A binder for this site on a putative MarR family transcriptional regulator from Lactobacillaceae had to cover nonpolar patches set among charges of both signs. One target helix offered glutamates beside small and aromatic residues, while the neighboring surface mixed methionine and phenylalanine with serines, lysine and arginines.

The target sequence: MADQTTQLLTAIRAVQEQHEEFKAGFWQFAITNLTSEIPAEIITKFKTLKMTHSEMEILSELTNFDHNLIPYKVLQERVLFSQGMFSRYINRLDKAELITKIKQANNKKEVLLSITETGKYVAKLHADMHRLEREHNENALTSFSPAEIQTTIKVLHSLTNNPMH

The starting minibinder, 91 residues long: SFFSRSDYRRIRRFLYEAAVDRGLLNESEAQDVVDFMVFSGVSADSSPDEVSRVFREFFFDDDDDDDDYDDDFDDELLLESFNQTLERYFG

Here is the predicted structure of the unmutated complex.
Amino acid sequence: MADQTTQLLTAIRAVQEQHEEFKAGFWQFAITNLTSEIPAEIITKFKTLKMTHSEMEILSELTNFDHNLIPYKVLQERVLFSQGMFSRYINRLDKAELITKIKQANNKKEVLLSITETGKYVAKLHADMHRLEREHNENALTSFSPAEIQTTIKVLHSLTNNPMH
Amino acid sequence: SFFSRSDYRRIRRFLYEAAVDRGLLNESEAQDVVDFMVFSGVSADSSPDEVSRVFREFFFDDDDDDDDYDDDFDDELLLESFNQTLERYFG
């Protein structure tokens, strides 16, 4: 039992590491291969960018808001970054012109955020990244039965749903 | 792939030791630094000076001159831990 627990936790870490490797390579893959419907001037800009996955997540979260002025602190609460790192990501996105920061005249400490058209193209590439990863994982699982997959899910839930005692 | 998996894993171990193990970044934040370094061309053969330059580009080129938010991020401790670890991985 202890040996099987160690083997399982090692396997979980390996899956997590593969996921992070996939994300790390995606920006380069996307700007080389997924740009057929992107205006040429935007493609040229993308080649100058060093996008991280968290920055792409922020842009995707912004696309969930109709017409596009969201308070900085509201967006911050939706993502899992420290205040300092979130501030850094927002400043990088603003400098890259993927978002716009808007200060309110009547409350200079409140910043509103809006995604730009260029930022929406990045958000689309982020959605494509998740679709491609899902397809890859589905293909890797085709040799297993539904019962085997369900048992694996139950095992993983046991590791994450343990209530306080 | 657009990068060496062995270079990626070395850079990831470096950032985990320098930042995650010491509670200075969480795993998601550290992974973003790894991604930035990989896209910037950092490899196992990179000099300590090049690695340091890329690290500083990520953390220290973005001034936020108008926002007055409380900051739970300790740049000095992170830089100190980064420099202590750098020699082991790229020296």
């Amino acid at each position: 039992m202890a040996d099987q627990t160690t083997q399982l936790l090692t396997a979980i870490r390996a899956v997590q590491e593969q996921h992070e490797e996939f994300k790390a390579g995606f920006w380069q893959f996307a700007i080389t291969n997924l740009t057929s419907e992107i205006p040429a001037e935007i493609i040229t800009k993308f080649k100058t960018l060093k996008m991280t996955h968290s920055e792409m997540e922020i842009l995707s979260e912004l696309t969930n808001f109709d017409h596009n002025l969201i308070p900085y602190k509201v967006l911050q609460e939706r993502v899992l970054f420290s205040q300092g790192m979130f501030s850094r990501y927002i400043n990088r996105l603003d400098k890259a012109e993927l978002i716009t920061k808007i200060k309110q005249a009547n409350n200079k400490k409140e910043v509103l955020l809006s995604i730009t058209e260029t930022g929406k193209y990045v958000a689309k590439l982020h959605a494509d990244m998740h679709r491609l990863e899902r397809e890859h994982n589905e293909n890797a699982l085709t040799s297993f039965s539904p019962a085997e997959i369900q048992t694996t899910i139950k095992v993983l839930h046991s590791l994450t749903n343990n209530p306080m005692h | 792939s657009f990068f060496s998996r062995s270079d990626y894993r070395r850079i990831r171990r470096f950032l985990y030791e320098a930042a995650v193990d010491r509670g200075l970044l969480n795993e998601s934040e550290a992974q973003d630094v790894v991604d930035f370094m990989v896209f910037s061309g950092v490899s196992a053969d990179s000099s300590p000076d090049e690695v340091s330059r890329v690290f500083r580009e990520f953390f220290f080129d973005d001034d936020d001159d108008d926002d007055d938010y409380d900051d739970d991020f300790d740049d000095e401790l992170l830089l100190e831990s980064f420099n202590q670890t750098l020699e082991r991985y790229f020296g």

All structures were predicted, and the binding outcomes were computed from their interfaces rather than measured.

At the start, the binder's N-terminus and helix 1 lay along the target from Glu21 to Phe29. Helix 2 crossed the center near target Lys50, Ser54 and Tyr89, and helix 3 reached target Met85 and Arg88. Each mutant was made from, and compared with, the best design so far, called the template.

## Binder positions 23 and 73

Following Gly23 to Pro and Phe73 to Tyr, the mutant was predicted to bind worse than the template. Both were loop residues: Gly23 had no steady target contact, and Phe73 rested against target Met85. The mutant could not be placed reliably, so contacts could not explain the loss. Proline may have strained the loop, or the added hydroxyl may have suited the methionine patch poorly.

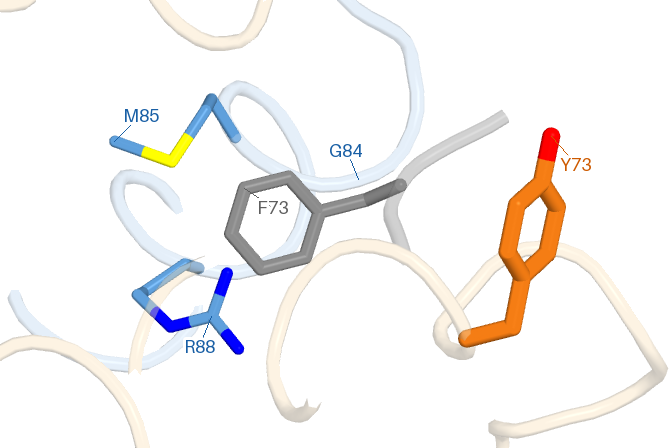
Phe73 to Tyr, laid onto the earlier pose, with the old side chain gray, the new one orange, and target Gly84, Met85 and Arg88 blue. Each close-up shows one of several predicted models, with close polar atoms joined by dashes; some don't hold up in repeat predictions, and the text doesn't count them.

## Binder positions 9, 32 and 72

Arg9 to Gln, Asp32 to Tyr and Asp72 to His strongly disfavored modelled binding. Asp32 on helix 2 had hydrogen-bonded to target Ser54 and Tyr89, Arg9 had paired with target Glu21, and Asp72 had bonded to the backbone of target Gln83. No dependable pose emerged. A bulky ring in the aspartate's polar niche was a plausible cause, though not an isolated one.

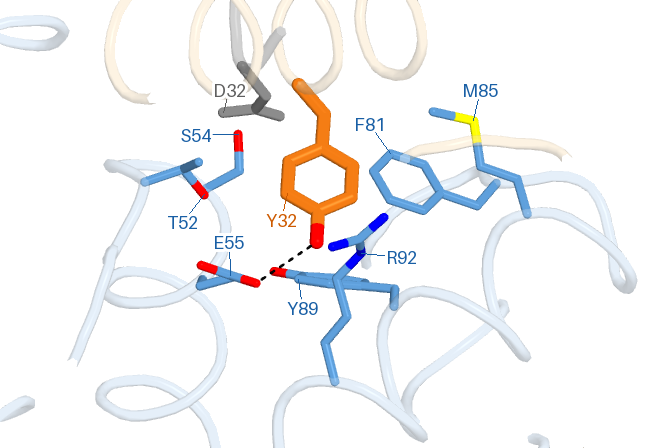
Asp32 to Tyr among target Thr52, Ser54, Tyr89 and Arg92.

## Binder positions 2 and 31

With Phe2 to Tyr and Gln31 to Asn, predicted affinity improved, and this mutant became the template. Tyr2, in the N-terminal loop, kept a ring against target Gln28 and Phe29. On helix 2, Asn31 hydrogen-bonded to target Glu20, which the glutamine had only leaned against. That bond may have helped, but the replacements were not tested separately.

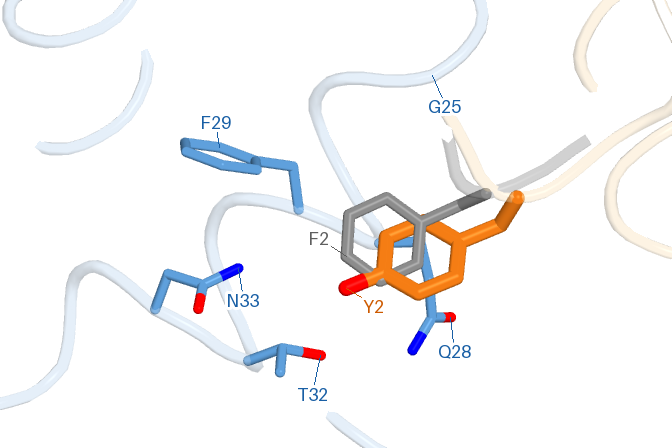
Phe2 to Tyr beside target Gln28, Phe29 and Asn33.

## Binder positions 59 and 62

Phe59 to Leu with Asp62 to Glu appeared to leave computed affinity lower. On helix 3, Leu59 made a backbone hydrogen bond to target Arg88 but lacked the ring's packing against target Met85. Loop residue 62 lost a faint touch on target Lys95, and binder Asp67 lost its salt bridge to target Lys101. Uncovering the methionine may have contributed.

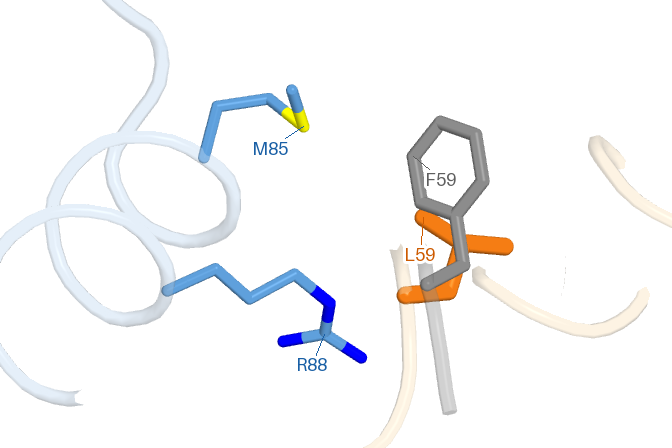
Phe59 to Leu next to target Met85 and Arg88.

## Binder positions 28, 39 and 69

With Ser28 to Gln, Phe39 to Leu and Tyr69 to Asp in place, the mutant was predicted to outperform the template by far, and replaced it. Ser28 on helix 2 had scarcely reached target Ser54 and Phe81. The longer glutamine hydrogen-bonded to target Ser54 and Glu57 and lay against Phe81. Leu39 still met target Trp27 and Lys50, while loop residue 69 gave up only marginal contacts. The glutamine's reach was the likeliest explanation, although no mutant isolated it.

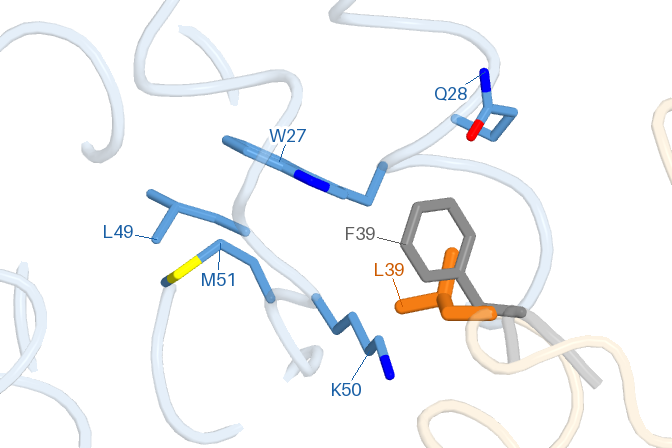
Phe39 to Leu near target Trp27, Gln28 and Lys50.

## Binder positions 31 and 36

Asn31 to Leu with Phe36 to Gln was computed to be a probable impairment. Leucine could not hydrogen-bond to target Glu20 and hardly reached it. Gln36 exchanged the ring's packing against target Lys50 and Arg92 for a bond to the Lys50 backbone, and binder Glu57 lost its salt bridge to that lysine. Either helix 2 replacement could have been a mismatch, one removing a donor beside an acid and the other a ring between long side chains.

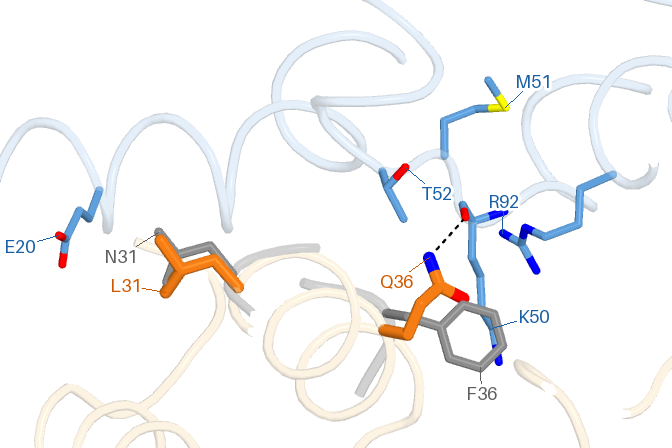
Phe36 to Gln and Asn31 to Leu with target Glu20, Lys50 and Arg92.

## Binder positions 31, 35 and 67

After Asn31 to Gln, Asp35 to Gln and Asp67 to Tyr, the target was expected to be bound better, and all three entered the template. Gln31 both bonded to and packed against target Glu20. Gln35 stayed on target Ala24 and added a hydrogen bond to the His53 backbone, while loop residue 67 had no steady contact either way.

Binder Tyr8 and Arg12 also engaged target Glu20, although salt bridges from binder Arg9 to target Glu21 and binder Asp61 to target Lys95 disappeared. Removing a negative charge near the acidic target helix may have helped.

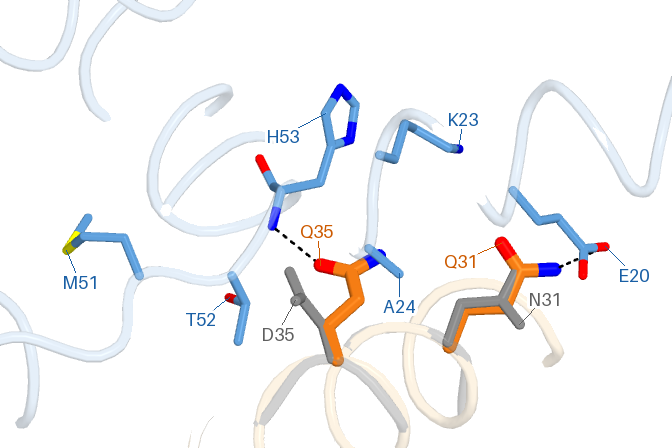
Asp35 to Gln and Asn31 to Gln facing target Glu20, Ala24 and His53.

## Binder positions 8 and 59

Tyr8 to Phe with Phe59 to Leu had a neutral influence on predicted binding, so the template stayed. On helix 1, Phe8 lost the hydrogen bond to target Glu20 but covered Glu20, Glu21 and Ala24. Leu59 lost target Arg88 yet this time held Met85, which may explain why this mutant fared better than the earlier one carrying that leucine.

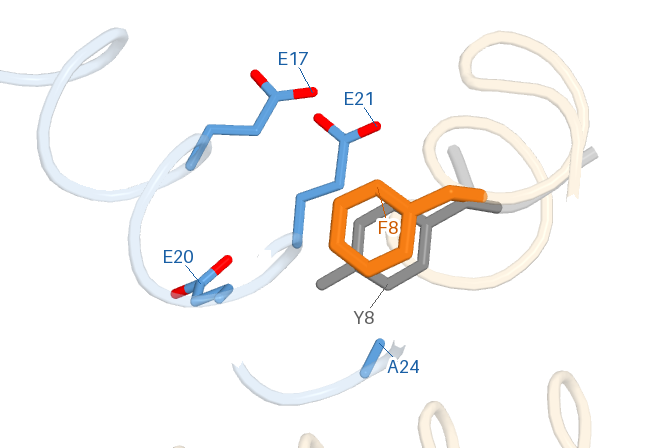
Tyr8 to Phe over target Glu17, Glu20, Glu21 and Ala24.

## Binder positions 6, 8 and 36

For Ser6 to Glu, Tyr8 to Phe and Phe36 to Tyr, modelled affinity was essentially unaltered, and none was kept. Position 6 on helix 1 had no steady partner before or after. Phe8 again traded a hydrogen bond for packing, and Tyr36 retained target Lys50 and Arg92. At both aromatic positions, the hydroxyl seemed to matter little.

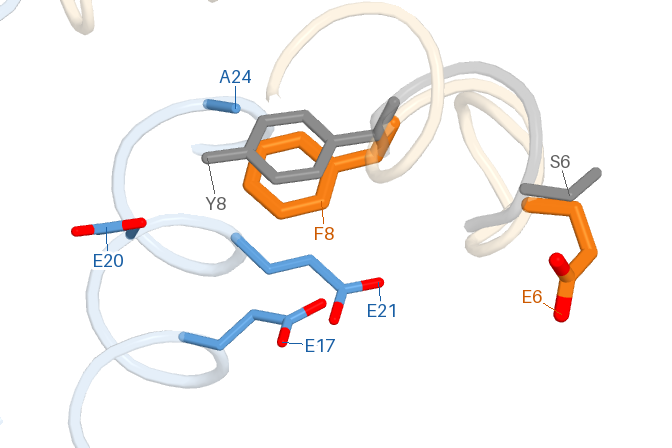
Tyr8 to Phe and Ser6 to Glu, shown with target Glu20, Glu21 and Ala24.

## Binder positions 14, 26 and 78

Phe14 to Met, Asn26 to Leu and Leu78 to Ile seemed to lower predicted affinity. Loop residue Asn26 had bonded to the backbone of target Leu80, whereas leucine only grazed that loop. Binder Tyr2 also lost a hydrogen bond to target Asn33. Positions 14 and 78, on helices 1 and 4, had no steady target contact but might have altered the binder's own packing.

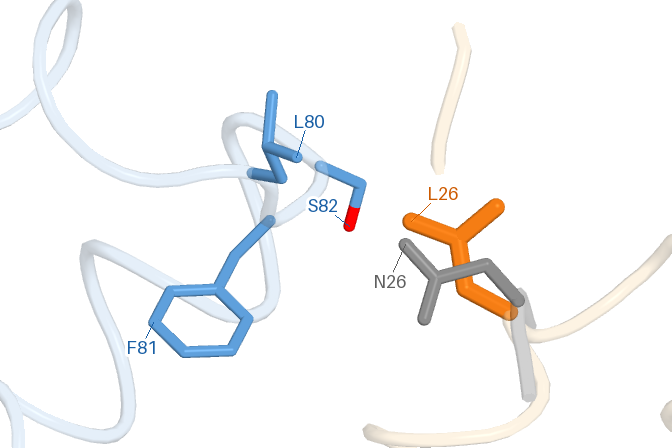
Asn26 to Leu beside target Leu80, Phe81 and Ser82.

## Binder positions 8, 26 and 36

With Tyr8 to Phe, Asn26 to Leu and Phe36 to Tyr, the mutant was predicted to match the template, which was retained. Both rings kept their packing. Leu26 again lost the backbone bond but now settled against target Phe81, perhaps in compensation. The asparagine's bond therefore looked dispensable, at least in this combination.

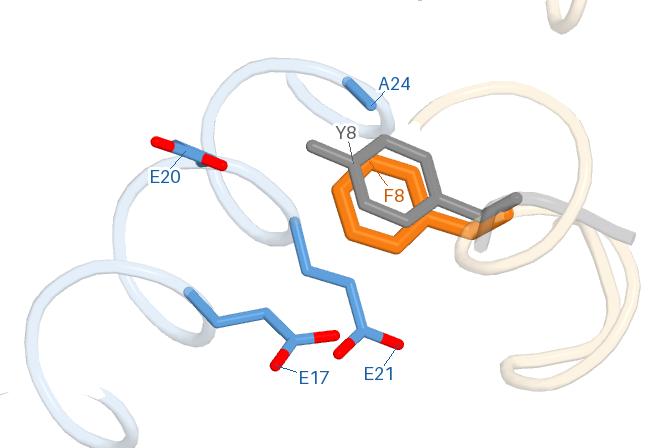
Tyr8 to Phe alongside target Glu17, Glu20, Glu21 and Ala24.

## Binder positions 36 and 38

Phe36 to Tyr with Val38 to Leu was a probable wash in the predictions and was not adopted. Tyr36 again lay against target Lys50 and Arg92, and Leu38, also on helix 2, merely brushed target Ala24. Binder Tyr8 and Arg12 lost their polar links to target Glu20 without evident cost, suggesting that these were not essential.

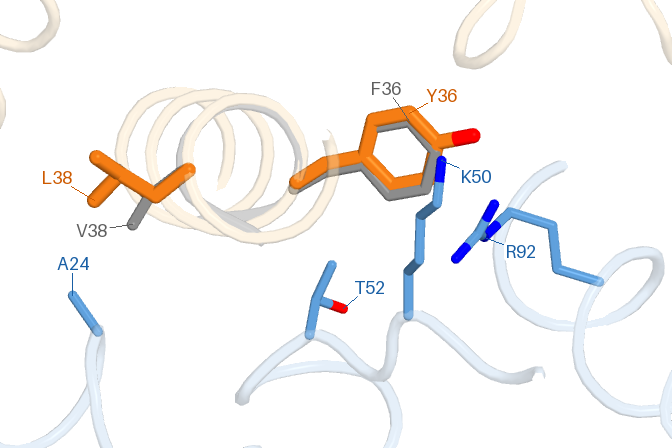
Phe36 to Tyr and Val38 to Leu with target Ala24, Lys50 and Arg92.

## Binder positions 35, 59 and 70

Following Gln35 to Ala, Phe59 to Trp and Asp70 to Gly, computed binding was worse than the template's. Ala35 kept target Ala24 but could not bond to the His53 backbone. Trp59 preserved the contacts with target Met85 and Arg88, and loop residue 70 still only skimmed target Gln83. The missing amide was a reasonable suspect, though tryptophan's bulk or a looser loop could have contributed.

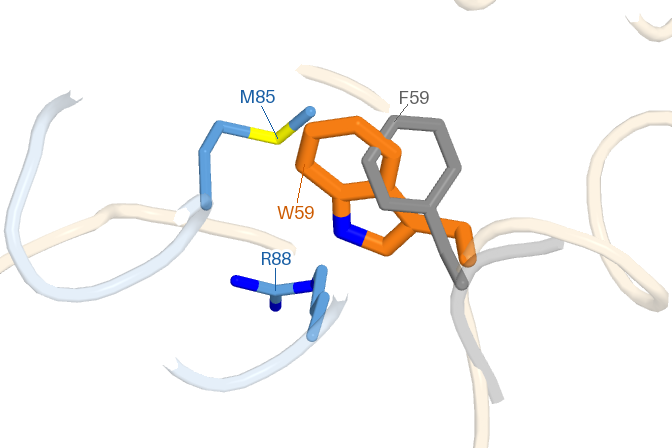
Phe59 to Trp against target Met85 and Arg88.

## Binder positions 29 and 36

Glu29 to Val and Phe36 to Ala, both within helix 2, heavily disfavored predicted binding. Valine kept the packing against target Phe81 and Met85 but lost the hydrogen bond to the Ser82 backbone. Alanine no longer reached target Lys50 and Arg92. Binder Leu25, Asn26 and Glu57 also lost contacts, suggesting that the pair together loosened the center of the interface.

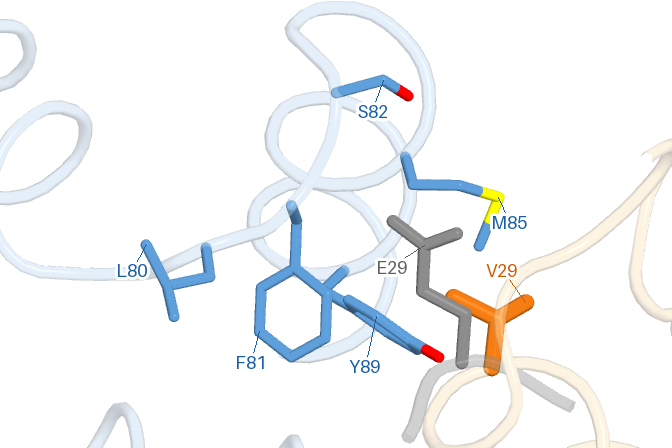
Glu29 to Val near target Phe81, Ser82 and Met85.

## Binder positions 2, 8 and 9

For Tyr2 to Glu, Tyr8 to Asp and Arg9 to Val, expected affinity was severely compromised. All three lost steady contact, removing the rings from target Gln28, Phe29, Glu21 and Ala24 and the salt bridge to target Glu17. Binder Phe3 came away too. Replacing rings with acids and removing a positive charge probably cost packing while adding repulsion from the target's glutamates.

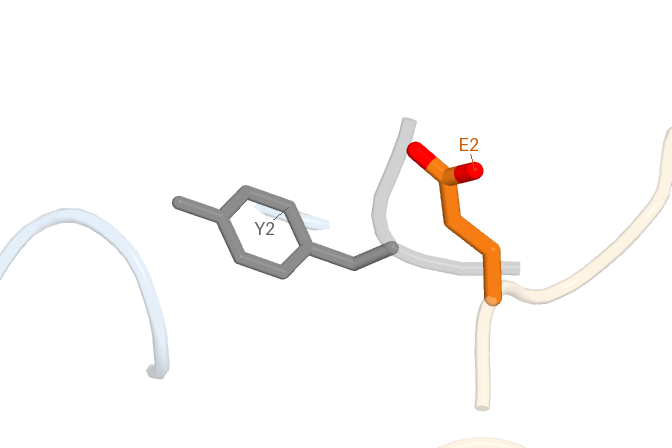
Tyr2 to Glu, with the old binder laid onto the new pose and no target residue close enough to draw.

## Binder positions 35, 40 and 61

Gln35 to Val, Ser40 to Asp and Asp61 to Gln appeared to leave modelled affinity lower. Asp40 on helix 2 turned a hydrogen bond with target Lys50 into a salt bridge, and loop residue Gln61 gained a bond to target Lys95. However, Val35 lost the backbone bond to target His53, and binder Gln31 lost its bond to target Glu20. As with alanine, removing the amide at position 35 may have been the costly step.

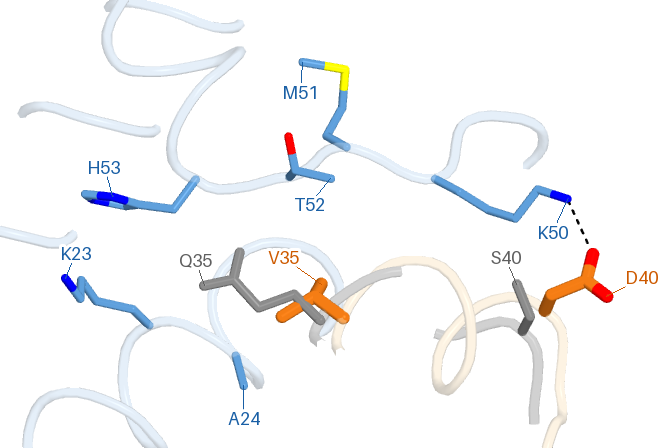
Gln35 to Val and Ser40 to Asp with target Ala24, Lys50 and His53.

## What the predictions favored

The best design was the template established by the seventh mutant, predicted to bind far better than the start. It carried Phe2 to Tyr, Ser28 to Gln, Asp35 to Gln, Phe39 to Leu, Asp67 to Tyr and Tyr69 to Asp, with position 31 back at glutamine.

Its sequence: SYFSRSDYRRIRRFLYEAAVDRGLLNEQEAQDVVQFMVLSGVSADSSPDEVSRVFREFFFDDDDDDYDDDDDFDDELLLESFNQTLERYFG

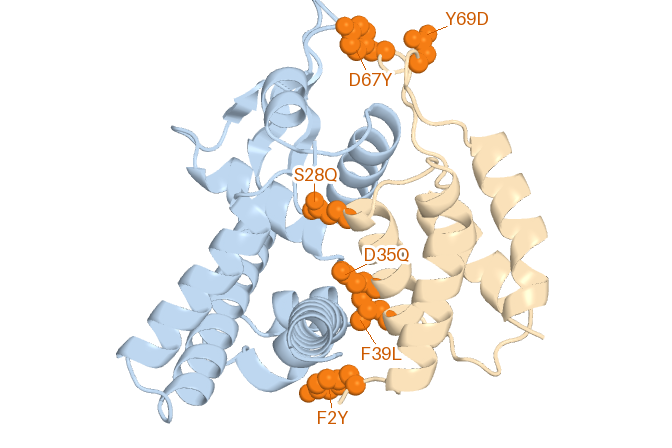
The whole final complex, with the target pale blue, the binder pale orange and side chains that differ from the start as orange spheres.

On binder helix 2, the predictions favored polar side chains able to reach specific partners: Gln28 for target Ser54 and Glu57, Glu29 for the target Ser82 backbone, an amide at 31 for target Glu20, Asp32 for target Ser54 and Tyr89, and Gln35 for the target His53 backbone. Around these, they favored Phe or Tyr at binder 36 against target Lys50 and Arg92, nonpolar cover for target Met85 from binder 58, 59 and 73, and rings at binder 2, 3 and 8, with arginines nearby, along the acidic helix.

Because replacements came in groups, these preferences remained inferences. The choices to avoid appeared to be acids in place of the N-terminal rings, bulk at 32, loss of the ring at 36, and aliphatic side chains at 29, 31 or 35.